# Editing an antibody Fv against KhpA

The starting design is an antibody Fv that lies across helix, loop and strand surfaces of KhpA, a bacterial RNA-binding protein.

Target sequence: MKPLLEHMVKALVDHPDEIQVKEVIEGQTLRLQLFVHTDDIGKVIGKQGKTARAIRTVLSAAPSPHKRVQLDIME

Starting design: VH: QVQLVQSGAEVKKPGSSVKVSCKASGYTFTSYLIHWVRQAPGQGLEWIGVIYPKDGASAYNQKFKGRATITADKSTSTAYMELSSLRSEDTAVYYCARPDYIYYPRERYEVVWGQGTLVTVSS VL: QIQLTQSPSSLSASVGDRVTITCSASSSVLYMYWYQQKPGKAPKAWIYKTSNLASGVPSRFSGSGSGTDYTLTISSLQPEDFATYYCQQSDLTTSTFGGGTKVEIK

Predicted complex (target, then binder):
């Protein structure tokens, strides 16, 4: 899940080397904490949140040993 | 000096819409997020959504999806929050807020708030 | 969506008391933020990134916690600390506030 998220986001942003992803396991939920450069905030959110929603949709559809995958987008 | 000045109080009927403005000054408007938060009388804070004025990227609390629209006008350094299909439970003070980023080292951290806009929804 | 539960919802304490407010998240969060609000005024940033004091906040305030459990502590309550305190978790696309804790001075 972490490499998938990194791959998608690095393709969207101007500062791919500033991307950081942390994984946190909470019972049956995998939480991904994505950090992006301030200048890339809009590229990850997208108009009306469409880009962030698309990323979450891909993560929720991907195979996972966890029942739930959750994404936090951090500055 | 960083300042957010909001439009004045409004009285609305159920089913109508309201658009609250938030004019920013004293900083680069396009470089910071603007959040919208409301507070019903005697109740807690409720997050509505956020906009990045540089490109209009925005996100919303799912509770308000379909009713809230947050926009920004770069030419006037003004953010807007429009709430449609108003109900009596939408009666609240509506705030805009501009937090400092936490990405950079800070000697001082602040969140700049507008003065609030009372929206009253009654028949 | 992450729910934040603050406890207690209100409290009364004497000047000089140690006061602790808790905030529990329904799932783990990276940082907790705290706001102070006095009646009729906009909230003020109080604690950011779990434990850092916002500008102008007295050193008697502290924040701590990790995962799902976070606290705001006032080491020696002062009359000016009468207010409602809110916790907040936030990312760039979603945010949630706790229900608030009203602190009253006896």
């Amino acid at each position: 899940m972490k490499p998938l998220l990194e791959h998608m986001v690095k393709a969207l942003v101007d500062h791919p080397d500033e991307i950081q992803v942390k994984e946190v396991i909470e019972g049956q939920t995998l939480r991904l904490q994505l950090f992006v450069h301030t200048d890339d905030i809009g590229k990850v959110i997208g108009k009306q949140g469409k880009t962030a929603r698309a990323i979450r949709t891909v993560l929720s559809a991907a195979p996972s040993p966890h029942k739930r995958v959750q994404l936090d987008i951090m500055e | 000096q960083v300042q957010l000045v909001q439009s004045g109080a409004e009285v609305k009927k159920p089913g109508s819409s309201v658009k609250v403005s938030c004019k920013a000054s004293g900083y680069t408007f396009t470089s910071y997020l603007i959040h919208w938060v409301r507070q019903a009388p005697g109740q807690g804070l409720e997050w509505i959504g956020v906009i990045y004025p540089k490109d209009g990227a925005s996100a919303y609390n799912q509770k308000f999806k379909g009713r809230a629209t947050i926009t920004a006008d770069k030419s006037t350094s003004t953010a807007y929050m429009e709430l449609s299909s108003l109900r009596s439970e939408d009666t609240a003070v509506y705030y805009c807020a501009r937090p400092d980023y936490i990405y950079y080292p800070r000697e001082r951290y602040e969140v700049v708030w507008g003065q609030g806009t009372l929206v009253t929804v009654s028949s | 969506q992450i729910q934040l539960t603050q406890s207690p919802s209100s409290l009364s304490a004497s000047v000089g008391d140690r006061v602790t407010i808790t905030c529990s998240a329904s799932s783990s969060v990276l940082y907790m933020y705290w706001y102070q609000q006095k009646p009729g005024k906009a909230p003020k940033a109080w604690i950011y990134k779990t434990s850092n004091l916002a500008s102008g906040v007295p050193s008697r305030f502290s924040g701590s916690g990790s995962g799902t459990d976070y606290t705001l502590t006032i080491s020696s309550l002062q009359p000016e600390d009468f207010a409602t305190y809110y916790c907040q978790q936030s990312d760039l696309t979603t945010s949630t506030f706790g229900g608030g804790t009203k602190v009253e001075i006896k």

All structures and outcomes here come from comparing computed predictions, not from measurement. Numbering is sequential along each chain.

Heavy-chain CDR-H2 follows target Ile41 through Gly49, while CDR-H3 reaches the target's last residue, Glu75. Light-chain CDR-L3 pairs its backbone with target Ile73, and CDR-L1 rests on the neighbouring strands. Each design is compared with the incumbent, the best so far.

## Lysine in place of light-chain Leu30

What does a positive charge do here in CDR-L1?

The design ranks far lower and is dropped. Leucine rests against target Gln33 and Met74, whereas with lysine the model cannot place the antibody reliably. This patch probably prefers a nonpolar partner.

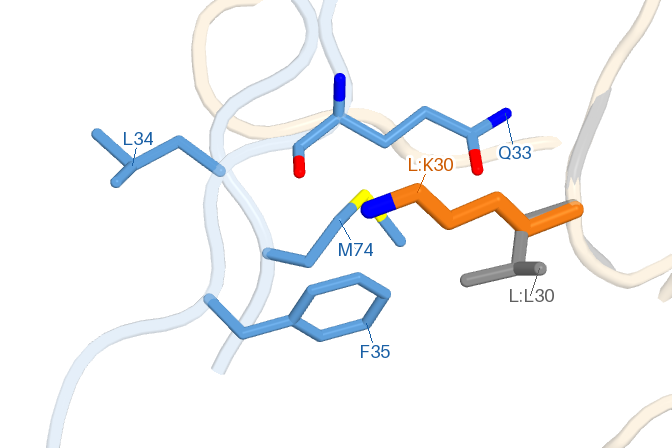
Lysine (orange) in place of light-chain Leu30 (gray), overlaid on the earlier pose beside target Gln33 and Met74 (blue). In every panel, a dashed line is a polar contact in that particular model; the description keeps to bonds found in a majority of the models.

## Arginine in place of heavy-chain Leu33

How does arginine fare in CDR-H1?

Predicted affinity increases, and this becomes the incumbent. Leucine only grazes target Ile41, but arginine reaches Glu75 and forms a salt bridge, the likely source of the gain.

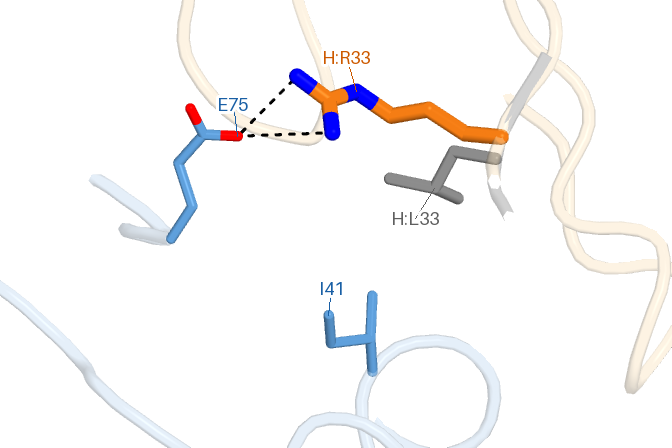
Arginine in place of heavy-chain Leu33, with target Ile41 and Glu75.

## Leucine, threonine and isoleucine in place of heavy-chain Arg33, heavy-chain Ser58 and light-chain Ala54

What if leucine returns alongside edits in CDR-H2 and CDR-L2?

The design scores far below the incumbent, and no dependable complex emerges. The edits remove the arginine that pairs with target Glu75 and alter a serine that hydrogen-bonds to the target's Gly46–Gly49 loop. Light-chain Ala54 has no lasting contact. No single edit can be blamed.

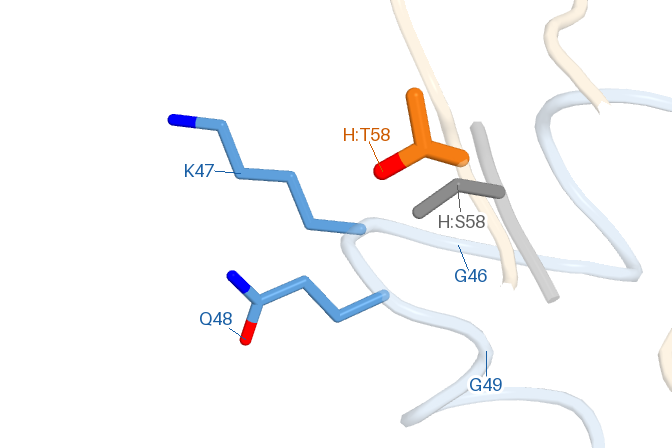
Threonine in place of heavy-chain Ser58, with target Gly46 through Gly49.

## Tyrosine in place of heavy-chain Lys54

What follows when a ring replaces this CDR-H2 charge?

Predicted affinity is much lower, so lysine stays. It forms a salt bridge with target Asp39 that tyrosine cannot make, which may be why the pose becomes uncertain.

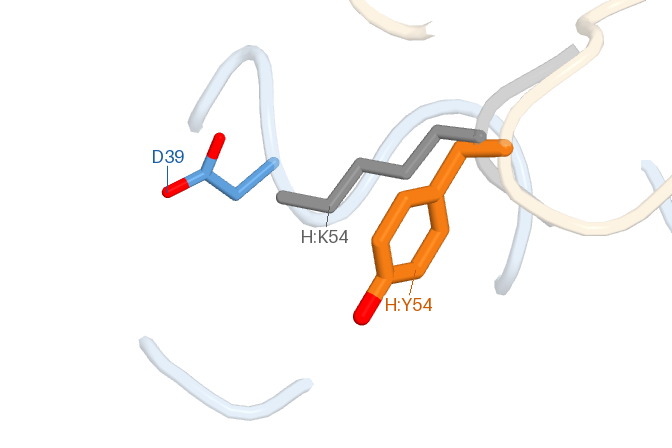
Tyrosine in place of heavy-chain Lys54, overlaid on the earlier pose beside target Asp39.

## Methionine in place of light-chain Leu92

How does a more flexible side chain do in CDR-L3?

It ranks about level, and the incumbent keeps leucine. Both residues touch target Ile41, Ile73, Met74 and Glu75 and pair backbones with Ile73, so either nonpolar shape seems to fit.

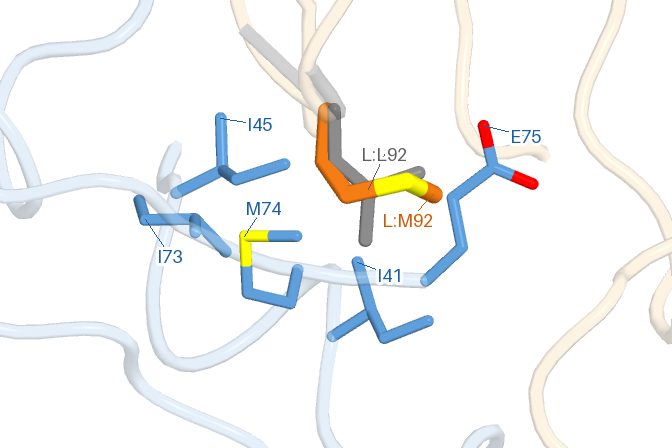
Methionine in place of light-chain Leu92, with target Ile41, Ile73, Met74 and Glu75.

## Leucine in place of light-chain Tyr33

What happens without this CDR-L1 ring?

Predicted affinity decreases, and tyrosine is retained. It only brushes target Glu75, and leucine makes no steady contact. CDR-H3 contacts shift too, suggesting that the tyrosine helps position that loop.

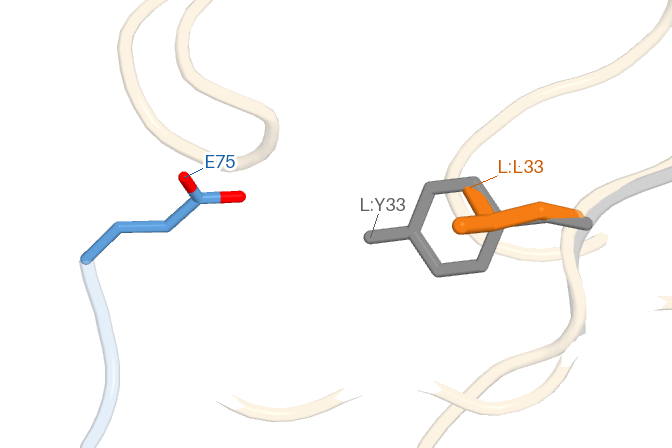
Leucine in place of light-chain Tyr33, with target Glu75.

## Arginine in place of heavy-chain Tyr103

What comes of exchanging a CDR-H3 ring for arginine?

The design ranks higher and becomes the incumbent. Tyrosine leans on target Thr38, while arginine lies against Phe35 and hydrogen-bonds to the Glu18 backbone. Its long reach and hydrogen-donating tip plausibly explain the improvement.

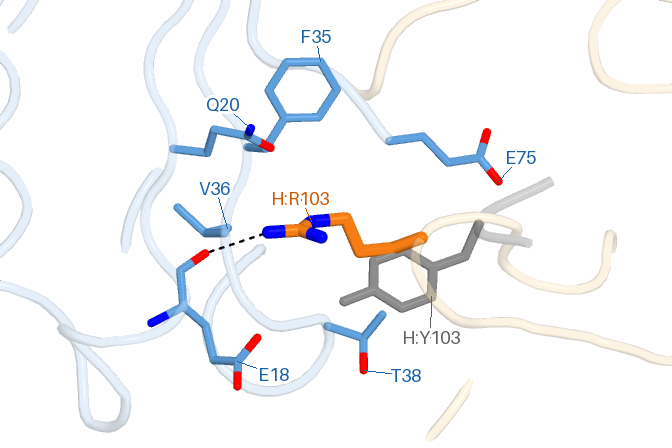
Arginine in place of heavy-chain Tyr103, with target Glu18, Phe35 and Thr38.

## Phenylalanine in place of heavy-chain Asp55

How does CDR-H2 respond to phenylalanine here?

By the model, this design is far less likely to bind, and it is set aside. Aspartate sits against target Gly42, close to the helix backbone. Phenylalanine yields no trustworthy pose, perhaps because a ring lacks room there.

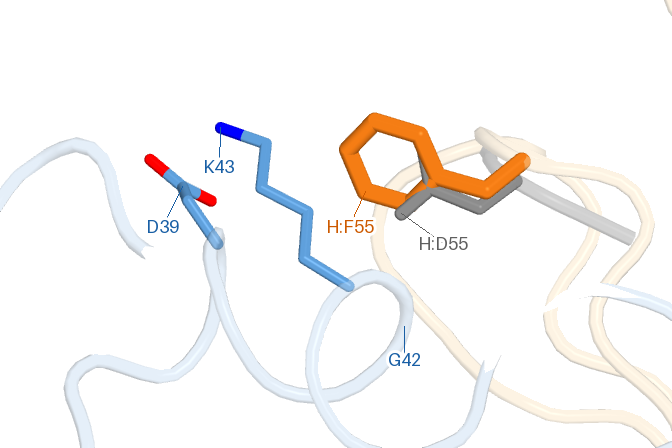
Phenylalanine in place of heavy-chain Asp55, with target Asp39, Gly42 and Lys43.

## Arginine in place of light-chain Asp91

What does reversing this CDR-L3 charge do?

The design scores below the incumbent. Aspartate touches target Ile73 and sits near the similarly charged Asp72. Arginine forms a salt bridge with Asp72 but approaches target Arg31, and light-chain Ser28 loses its hydrogen bonds to target Glu26 and Arg31. These costs appear to outweigh the new bridge.

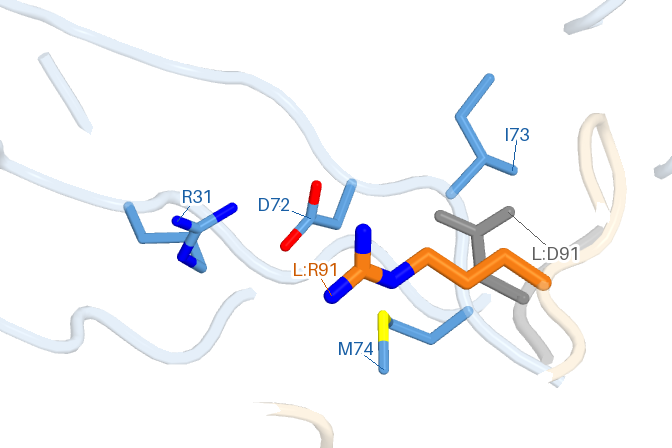
Arginine in place of light-chain Asp91, with target Arg31, Asp72 and Ile73.

## Leucine, proline and tyrosine in place of heavy-chain Arg33, Ile102 and Arg103

What if both arginines revert while proline enters CDR-H3?

Predicted affinity decreases sharply, and the incumbent stands. The reversions remove the salt bridge to target Glu75 and the hydrogen bond to Glu18. Proline, which has no backbone NH, still touches Glu75 but loses isoleucine's hydrogen bond to it. Each loss may contribute.

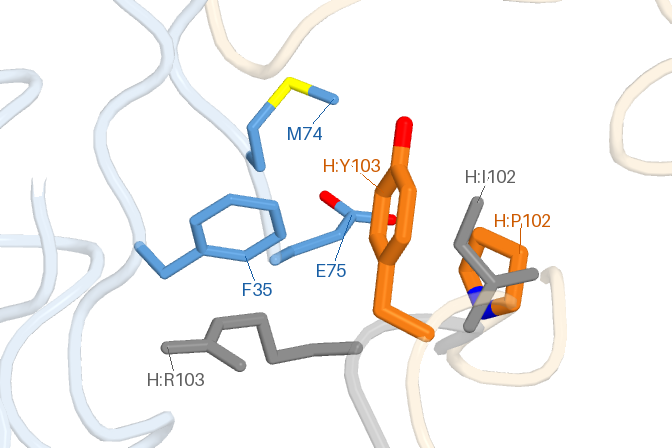
Proline and tyrosine in place of heavy-chain Ile102 and Arg103, with the old binder overlaid on the new pose near target Phe35, Met74 and Glu75.

## Tyrosine in place of heavy-chain Gly56

What happens when this CDR-H2 position gains a side chain?

The design scores above the incumbent and replaces it. Glycine hardly reaches target Lys47, whereas tyrosine rests against it, plausibly using its ring to cover the lysine's hydrocarbon stem.

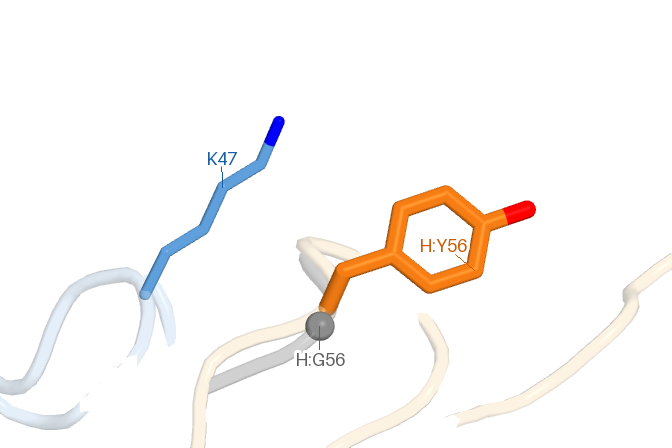
Tyrosine in place of heavy-chain Gly56, with target Lys47.

## Leucine in place of heavy-chain Glu107

How does a nonpolar residue fare late in CDR-H3?

It ranks much lower, so glutamate remains. Neither residue holds a target contact, yet heavy-chain Tyr101 leaves target Thr38 and Ile41, and heavy-chain Ile102 loses its hydrogen bond to target Glu75. The glutamate may support the loop's shape.

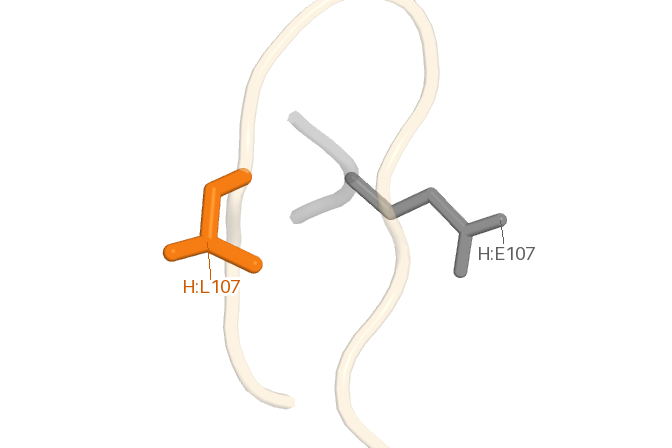
Leucine in place of heavy-chain Glu107, with no target residue near enough to draw.

## Proline, lysine and alanine in place of heavy-chain Asp55, heavy-chain Arg103 and light-chain Leu92

What results from editing CDR-H2, CDR-H3 and CDR-L3 together?

Predicted affinity is far lower, and none of the edits is kept. The model finds no convincing arrangement. Alanine would leave leucine's patch around target Ile73 underfilled, and proline could distort the loop beside target Gly42. The incumbent's arginine only skims target Thr38, but the effects cannot be separated.

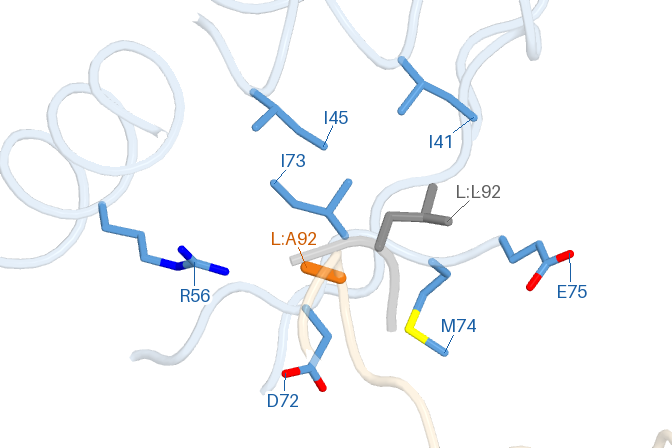
Alanine in place of light-chain Leu92, overlaid on the earlier pose near target Ile41, Ile73 and Met74.

## Leucine in place of heavy-chain Asp100

What does removing an acid early in CDR-H3 do?

The design scores well below the incumbent. Aspartate scarcely meets target Glu75, and leucine has no stable contact. Although CDR-H2 gains contacts, heavy-chain Tyr101 again leaves target Thr38 and Ile41, pointing to an indirect effect on CDR-H3.

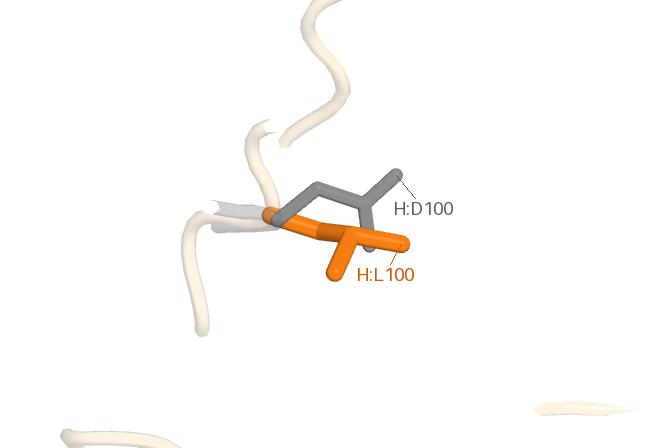
Leucine in place of heavy-chain Asp100, with no target residue within drawing range.

## Lysine in place of light-chain Leu30, revisited

How does this edit behave in the present incumbent?

It ranks far lower here too and is discarded. Lysine preserves leucine's contact with target Met74 but brings its charge near target Lys22, so repulsion is a likely cause.

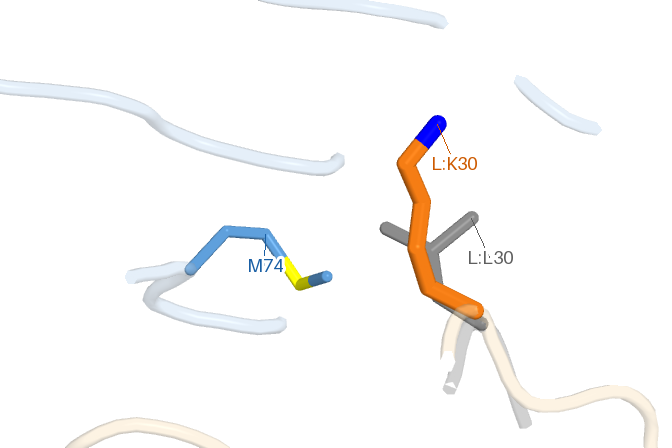
Lysine in place of light-chain Leu30, with target Met74.

## Leucine, arginine and tryptophan in place of heavy-chain Arg33, heavy-chain Pro99 and light-chain Leu30

What if arginine moves from CDR-H1 to CDR-H3 while CDR-L1 gains a ring?

Predicted affinity is higher, and all three edits carry forward. Heavy-chain Arg99, where proline had no steady contact, takes over the salt bridge to target Glu75. Heavy-chain His35 adds a hydrogen bond to that glutamate, and the restored leucine touches both it and target Ile41.

Tryptophan trades contact with target Met74 for a broad surface across Lys22, Val24, Arg31 and Gln33. Either region could supply the gain, since the edits arrive together.

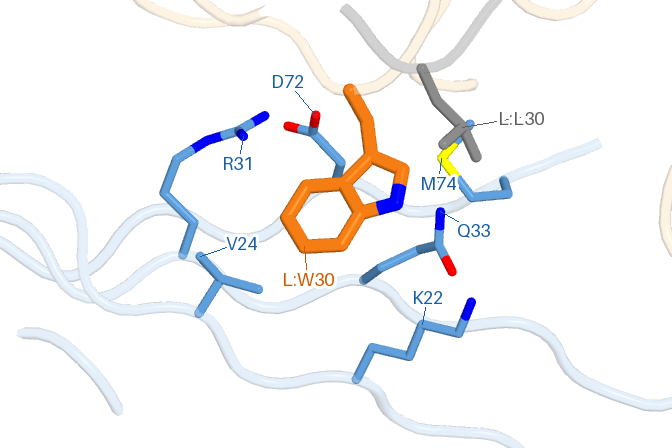
Tryptophan in place of light-chain Leu30, with target Lys22, Val24, Arg31 and Gln33.

## Tyrosine in place of light-chain Thr93

How does a larger hydroxyl-bearing residue do in CDR-L3?

The design is less likely to bind, by the model, so threonine stays. It touches target Ile45 and hydrogen-bonds to Arg56, while tyrosine lies against Ala52 and Arg56 without that bond. Light-chain Asp91 also loses its hydrogen bond to target Ile73, suggesting that the bulk displaces the loop.

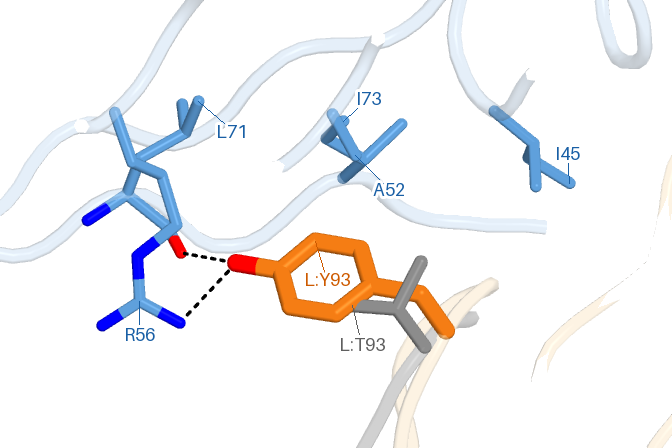
Tyrosine in place of light-chain Thr93, with target Ile45, Ala52 and Arg56.

## The resulting design and what KhpA wants

The best design ranks far higher than the start. It carries tyrosine in place of heavy-chain Gly56, arginines in place of heavy-chain Pro99 and Tyr103, and tryptophan in place of light-chain Leu30.

Final design: VH: QVQLVQSGAEVKKPGSSVKVSCKASGYTFTSYLIHWVRQAPGQGLEWIGVIYPKDYASAYNQKFKGRATITADKSTSTAYMELSSLRSEDTAVYYCARRDYIRYPRERYEVVWGQGTLVTVSS VL: QIQLTQSPSSLSASVGDRVTITCSASSSVWYMYWYQQKPGKAPKAWIYKTSNLASGVPSRFSGSGSGTDYTLTISSLQPEDFATYYCQQSDLTTSTFGGGTKVEIK

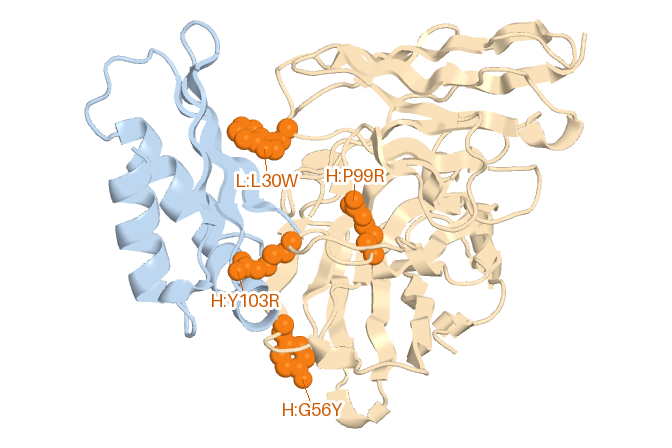
The whole final complex, with the target pale blue, the binder pale orange and side chains that differ from the start as orange spheres.

On the heavy chain, the predictions favor an arginine paired with target Glu75, from position 33 or, in the best design, 99. They also favor Arg103 reaching target Glu18 and Phe35, and Tyr101 lying on target Thr38 and Ile41. CDR-H2 does best with Lys54 beside target Asp39, a compact Asp55, and Ser58 bonded to the target's Gly46–Gly49 backbone. Tyrosine is favored at 56, although its contact with target Lys47 is not evident in the final complex.

On the light chain, they favor a nonpolar or aromatic residue at 30, leucine or methionine at 92 against target Ile73 and Met74, and Asp91 and Thr93 as polar partners for target Arg56.

The predictions argue against positive charge at light-chain 30 or 91, and against the rings tried at heavy-chain 54 and 55 and light-chain 93. They also disfavor leucine in place of heavy-chain Asp100, heavy-chain Glu107 or light-chain Tyr33, residues that hardly meet the target but may hold the contacting loops in shape.